Edits to a minibinder against an actinomycete oxidoreductase

A tryptophan on a beta strand is the most distinctive residue of the site examined on this target, an oxidoreductase from Actinomycetes. The site also includes a threonine-rich loop, a loop tyrosine and a helix with several basic side chains.

The target sequence, possibly one domain of the protein, was: MGLFDALRRRKGKGAPKRGKPGTLRGVSPADLDHLDRWAATHRGVEAYVEPRTTVTDTTVVLVAHDGEWTRRRIGSLETAQKFGRKRSIPVYEVAKTGYPKRMRQYTERQRLLRKKAQRERDTKPD

The starting design, a helical minibinder of 63 residues, was: QNYSEETVLNAMYTQRPAILEALGLGGITEEELEDMSDAELLRLYRRNRRRFERFFEEFFGRQ

This is the structural model for those sequences.
């Protein structure tokens, strides 16, 4: 139920602050902090870098052992590689390797669970 | 270029705002795309194959 997104004062709930001078293409301390915390709290994390294009920014997807993932801007491939080296996380480029199979499996599993829960509510009206 | 189904599906999902802005796809919303099954996403890709391939050439073609 997303009824409260507009009322949560988005600024206080992970709304990104504008980057400090020297931050490029939307990379912020908050983005890096999120990636760091996420990597520290999940097992078997690998990083998959999505390239910058005319219409997209460089992003990194961290994928855990079970396929759960998170995605944030990272600024450049170099920054992602530094992020991974500091944390002993292998870093892959999506353009070279594609995404890991477990990522799609996780996403589809979550979609199916949402639909099952919705059907159960719909077929058991109070 | 020939991309694996998993790679296409994941890229369609992670890049959905940019894809919808660049390709339009008949007014499909981010929420609608997010809710599509693998089969539905692949059908959308096949119906718009040339447009998706042009979009993804830049995304996957960098070395």

All structures and binding effects were computed rather than measured. Each trial edited the best design so far, called the template, and was compared with it.

When T7I and D35N were introduced into the template, predicted binding declined. In the binder's first helix, Ile7 packed against target Gly98, which threonine had only grazed. In its third helix, Asn35 made a hydrogen bond to target Arg114 in place of a salt bridge. The lost charge may have mattered, but neither edit was tested alone, and both were dropped.

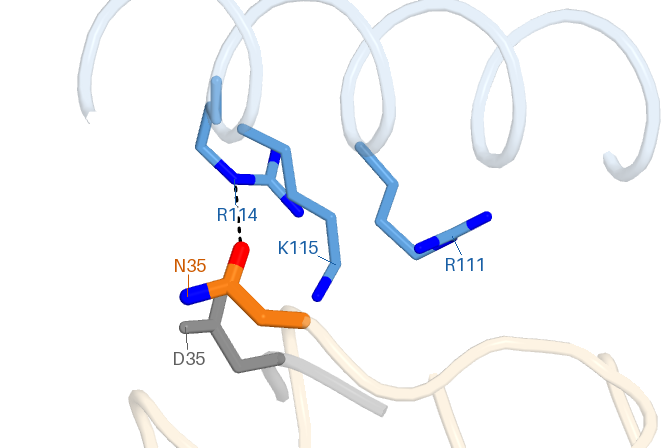
D35N is shown near target Arg111, Arg114 and Lys115, with the old side chain gray, the new one orange and target residues blue. Only one of the repeated predictions is pictured each time, with dashes for its possible hydrogen bonds; some don't hold up in repeat predictions, and the text doesn't count them.

The binder was changed by F59M, with no net effect on modelled binding. From the fourth helix, methionine lay against target Glu50, Pro51 and Thr53 as phenylalanine had, suggesting that a flexible nonpolar chain could stand in for the ring. The template kept Phe59.

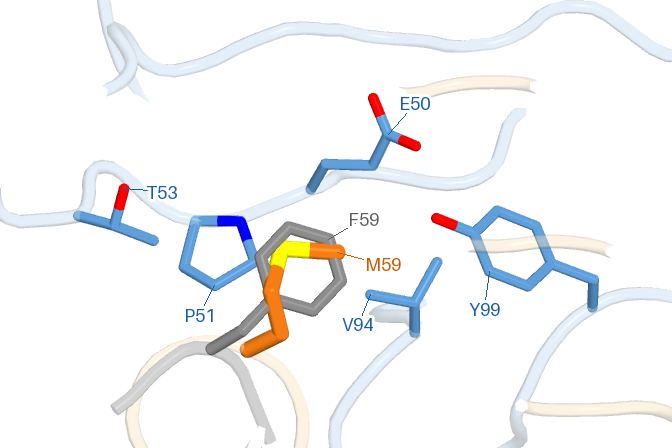
F59M is shown with target Glu50, Pro51, Thr53, Val94 and Tyr99.

Scoring M12F, T14L and F59M together suggested poorer binding. Binder position 12 had no steady target contact before or after. Nearby in the first helix, Leu14 gave up threonine's hydrogen bonds to target Glu50 and Tyr99 and settled against Trp69, Tyr99 and Met103. Binder Met59 lacked the former contact with target Thr53. No single edit could be blamed, and none was kept.

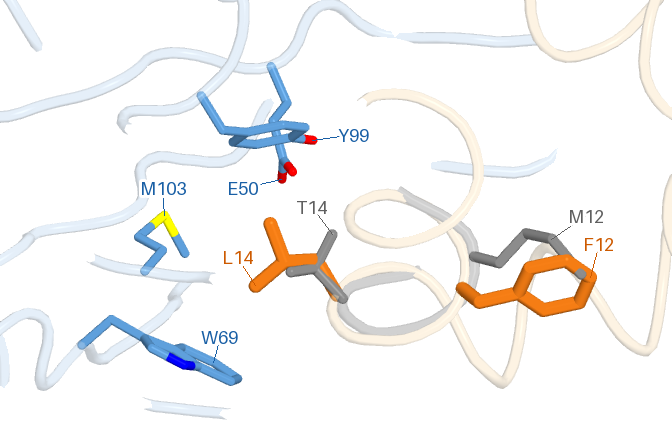
T14L and M12F are shown with target Glu50, Trp69, Tyr99 and Met103, the old binder overlaid on the new pose.

Weaker binding was computed for D35P with F60L. Binder Asp35 had paired with target Arg114, and binder Phe60 had rested on target Val94. The variant could not be placed reliably, so its contacts were unknown. Proline removed a charge and may have disturbed the third helix, while leucine offered less packing surface. The template was retained.

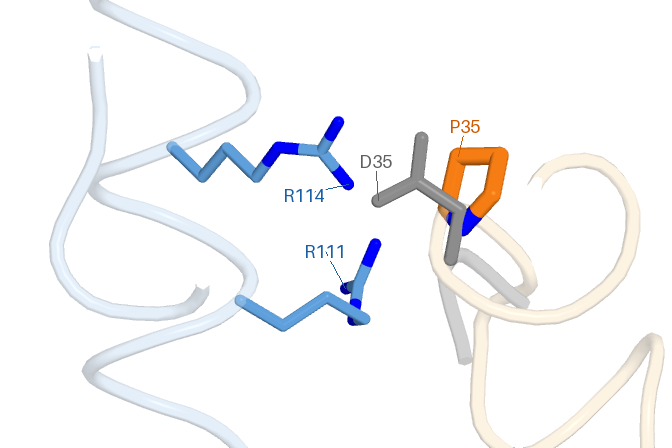
D35P is shown with target Arg111 and Arg114.

Carrying N10Y, S37K and F59Y, the binder was predicted to bind far less readily. Its position on the target became uncertain. Binder Asn10 had lain against target Tyr99 and Arg104, and Ser37, in a binder loop, had skimmed target Glu108 and Arg111. Crowding at position 10, a lysine near arginine, or a hydroxyl on the packed ring at 59 could each have contributed. All were discarded.

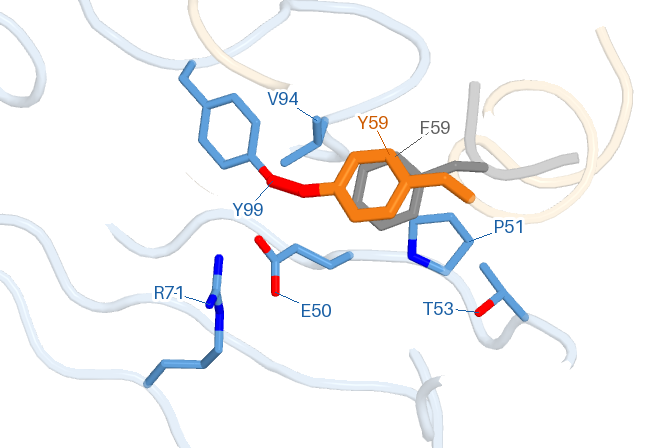
F59Y is shown with target Glu50, Pro51, Thr53 and Tyr99.

When T7Q was introduced, predicted binding held steady. Binder Thr7 had hardly reached the target, whereas the longer glutamine met Gly98 and hydrogen-bonded to the backbone of Tyr99. That bond may only have repaid the cost of displacing water. The edit was not adopted.

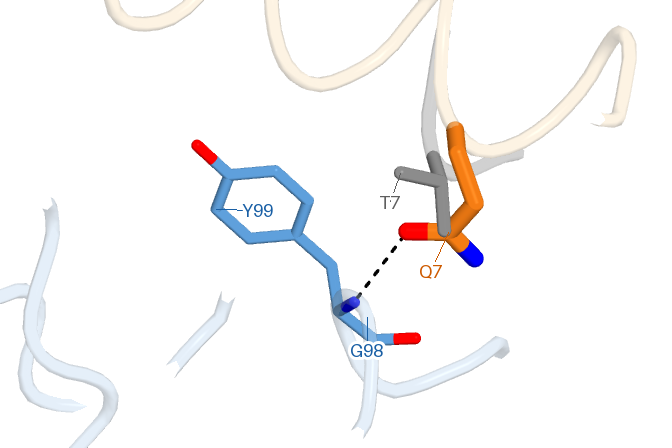
T7Q is shown with target Gly98 and Tyr99.

The binder was changed by T14L, Q15R and R16P, and modelled binding was enhanced. These edits spanned the turn between its first two helices, and the pose shifted. Binder Leu14 again traded side-chain hydrogen bonds for packing on target Trp69, Tyr99 and Met103, a nonpolar cluster suited to leucine, while keeping the backbone bond to Arg71. Binder Arg15 lost glutamine's bond to target Glu50, and binder Pro16 made light contact where arginine had made no steady one. Binder Tyr13 moved from target Trp69 toward Arg104 and Glu108. Since T14L had also appeared in a losing combination, any benefit from it may have depended on the altered turn. This variant became the template.

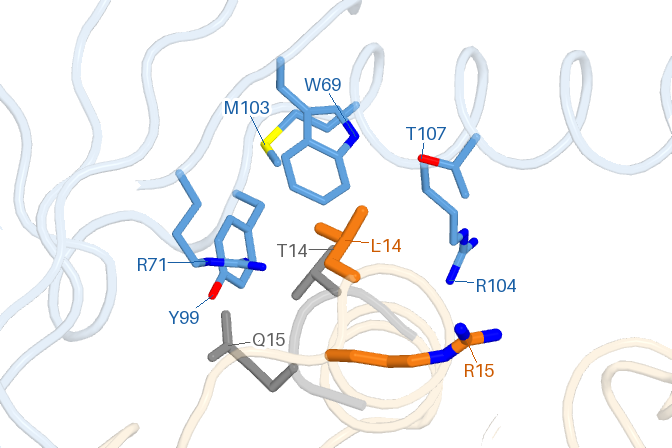
T14L and Q15R are shown with target Trp69, Arg71, Tyr99 and Met103, the old binder overlaid on the new pose.

Far weaker binding was computed for E6W, L14Q and E58N. No dependable pose emerged. In the template, binder Glu6 had formed a salt bridge with target Arg104, and binder Glu58 had hydrogen-bonded to target Thr54. The edits removed both acids and made the packed position 14 polar, any of which could have been costly. They were dropped.

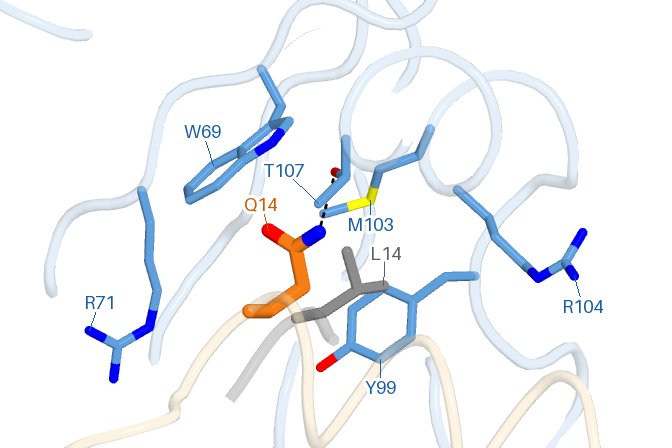
L14Q is shown with target Trp69, Arg71, Tyr99 and Met103.

With N10W and P16D, the binder was expected to bind far less readily. Binder Asn10 had lightly touched target Tyr99 and Arg104, and binder Pro16 had brushed target Glu50, Arg71 and Tyr99. The new contacts could not be established. Tryptophan may have been too bulky, or aspartate may have loosened the turn or repelled target Glu50. The template stood.

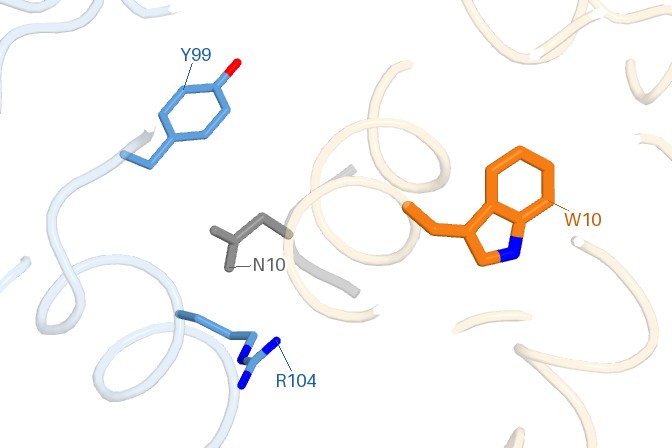
N10W is shown with target Tyr99 and Arg104, the variant overlaid on the earlier pose.

When L9P, E21Y and E34K were introduced, predicted binding declined sharply. The variant had no reliable placement and was discarded. Binder Leu9 and Glu21 had packed against target Arg104 and Val55, respectively, and binder Glu34 had paired with target Arg114. Proline within the first helix and a reversed charge facing basic residues were both plausible causes.

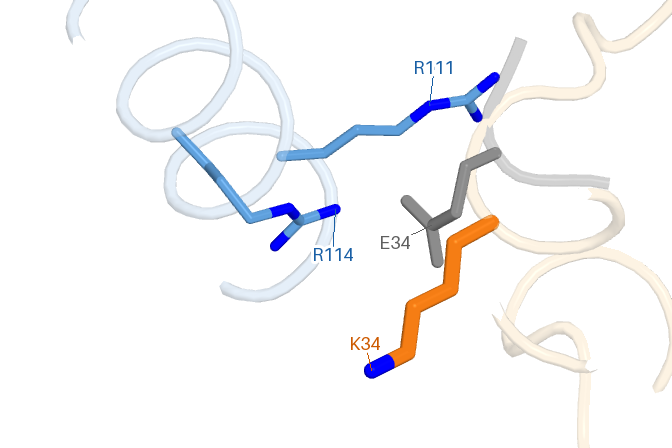
E34K is shown with target Arg111 and Arg114, the variant overlaid on the earlier pose.

The binder was changed by A11L alone, and modelled binding was greatly impaired. Ala11, in its first helix, had no steady target contact, and leucine only grazed target Tyr99. The contacts did not explain the loss, although the position may have had room only for a small residue. Alanine was kept.

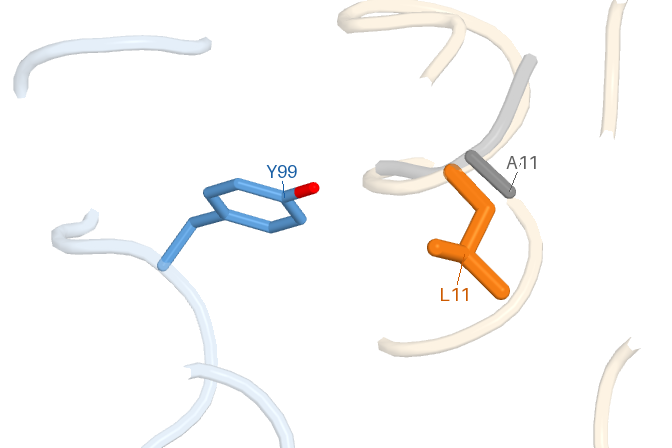
A11L is shown with target Tyr99.

Scoring Y13L with L33I suggested much poorer binding. Binder Tyr13 had packed against target Arg104 and Glu108 and hydrogen-bonded to Arg111, whereas leucine reached Arg104 and Thr107 without that bond. In the binder's third helix, position 33 lost a faint contact with target Arg111, and neighboring Glu34 lost its bonds to target Arg111 and Arg114. Either edit may have loosened the hold on this basic helix, and neither was kept.

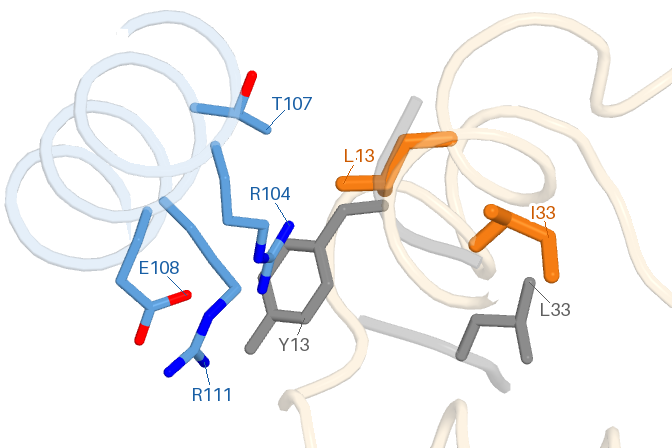
Y13L and L33I are shown with target Arg104, Thr107, Glu108 and Arg111.

Tighter binding was computed for N10D. Where binder Asn10 had made only glancing contacts, aspartate packed against target Tyr99 and formed a salt bridge with Arg104. The two side chains are nearly the same size, so the gain probably came from the complementary charge. The edit entered the template.

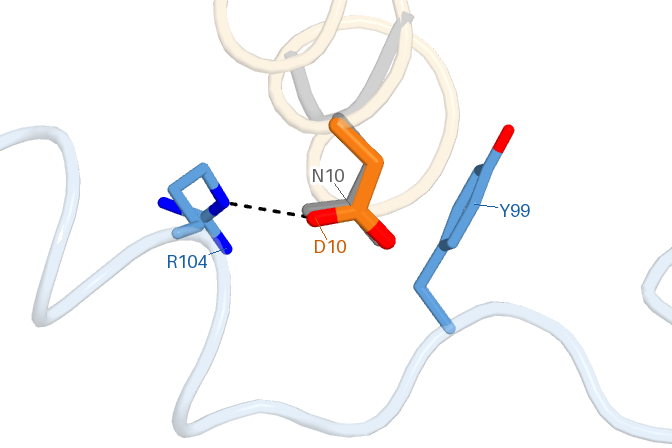
N10D is shown with target Tyr99 and Arg104.

Bearing P17G and E32D, the binder was predicted to bind more readily. Glycine, in the second helix, gave up proline's packing on target Thr56 and Arg71, while binder position 32 remained without steady contact. Binder Arg15 gained a salt bridge to target Glu50, though it also approached the like-charged Arg71, and hydrogen bonds to target Arg111 were rearranged. Glycine may have let the turn settle differently, but its effect was not isolated. Both edits were carried forward.

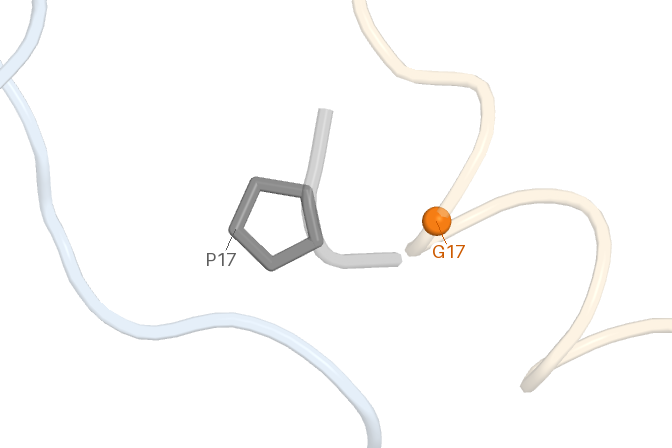
P17G is shown with the old binder overlaid on the new pose and no target residue near enough to draw.

When E6D, E53R and F59M were introduced, predicted binding held steady. Binder Asp6 formed a salt bridge with target Arg104, which glutamate had scarcely touched in this template. Binder position 53 stayed out of steady contact, and Met59 lacked phenylalanine's contact with target Val94. The effects may have been small or offsetting, and the template was unchanged.

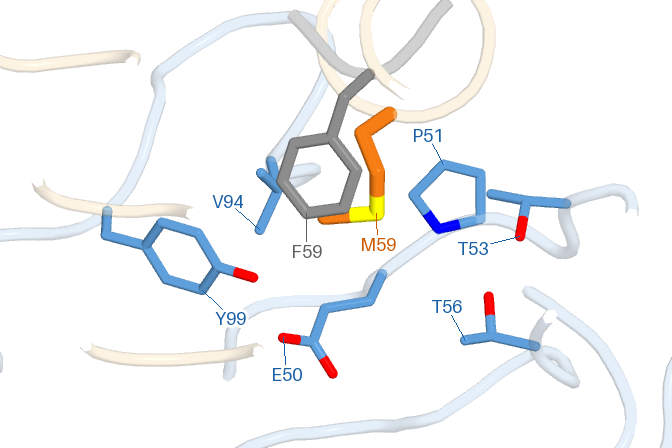
F59M is shown with target Glu50, Pro51, Thr53, Val94 and Tyr99.

The binder was changed by R15K and G61R, and modelled binding was impaired. Its loop residue Lys15 kept the salt bridge to target Glu50 but no longer packed against Arg71, while remaining near that positive charge. Binder position 61 made no steady contact in either form, yet adjacent Phe60 lost its packing on target Val94 and Tyr99. Either loss could have mattered, and both edits were dropped.

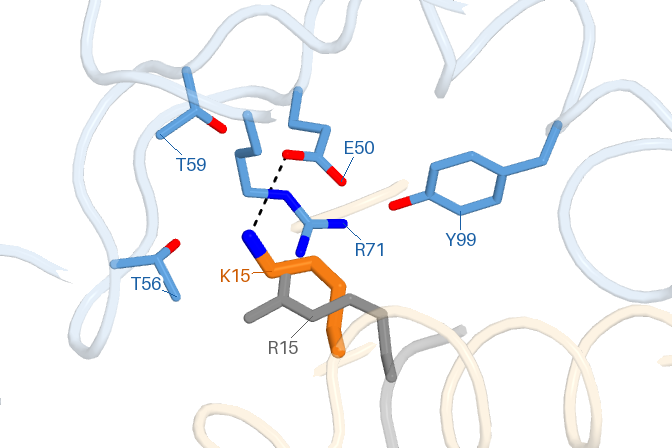
R15K is shown with target Glu50, Thr56, Arg71 and Tyr99.

Scoring F59M alone on this template suggested essentially unchanged binding. Binder Phe59 had touched target Glu50, Pro51, Thr53, Val94 and Tyr99, whereas methionine retained only Tyr99. New packing between binder Ala22 and target Val55 may have compensated. The template kept phenylalanine.

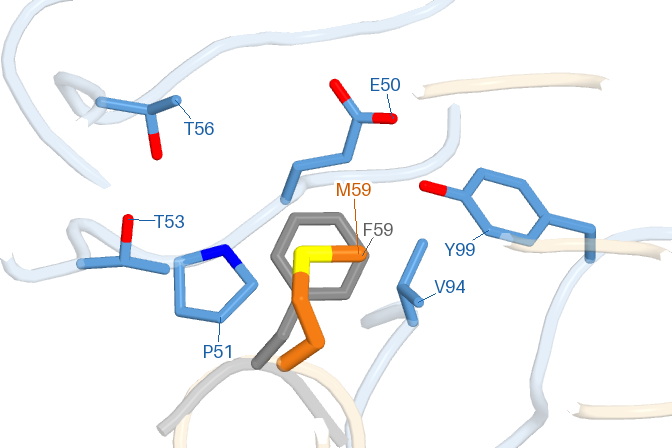
F59M is shown with target Glu50, Pro51, Thr53, Thr56, Val94 and Tyr99.

The best design overall carried N10D, T14L, Q15R, R16P, P17G and E32D. It had a confidently modelled interface and was predicted to bind far better than the starting design.

Its sequence was: QNYSEETVLDAMYLRPGAILEALGLGGITEEDLEDMSDAELLRLYRRNRRRFERFFEEFFGRQ

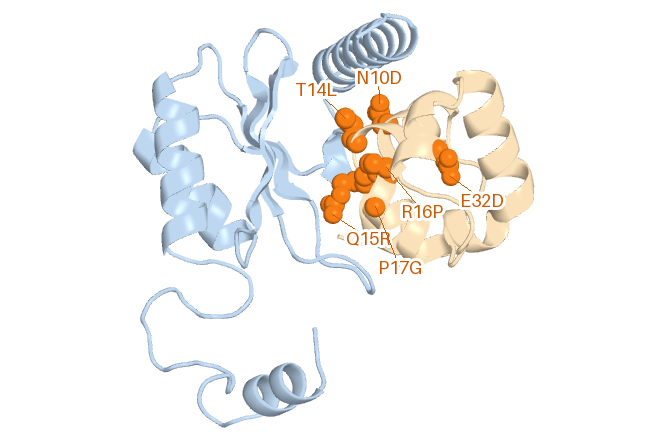
The final complex is shown with the target pale blue, the binder pale orange and side chains that differ from the start as orange spheres.

Taken together, the predictions favored a binder that met the target's basic helix with acids: Asp10 against target Arg104, and Glu34 and Asp35 against target Arg114 and Lys115. Of these, only Asp10 was supported by an isolated edit. The binder's Leu9 and Tyr13 packed along the same helix. Leucine at binder position 14 suited target Trp69, Tyr99 and Met103 when accompanied by the binder's Arg15 and Pro16, with a further gain from Gly17 and Asp32 together. In the binder's fourth helix, Phe55, Phe59 and Phe60 covered the target's threonine-rich loop, Val94 and Tyr99, and binder Glu58 hydrogen-bonded to target Thr54. Methionine was tolerated at binder position 59.

The predictions most clearly disfavored leucine at binder position 11. On the less certain evidence of combined edits, they also argued against large aromatics at 10, loss of tyrosine at 13, glutamine at 14, loss of the acids at 34 and 35, and proline at helical positions 9 and 35.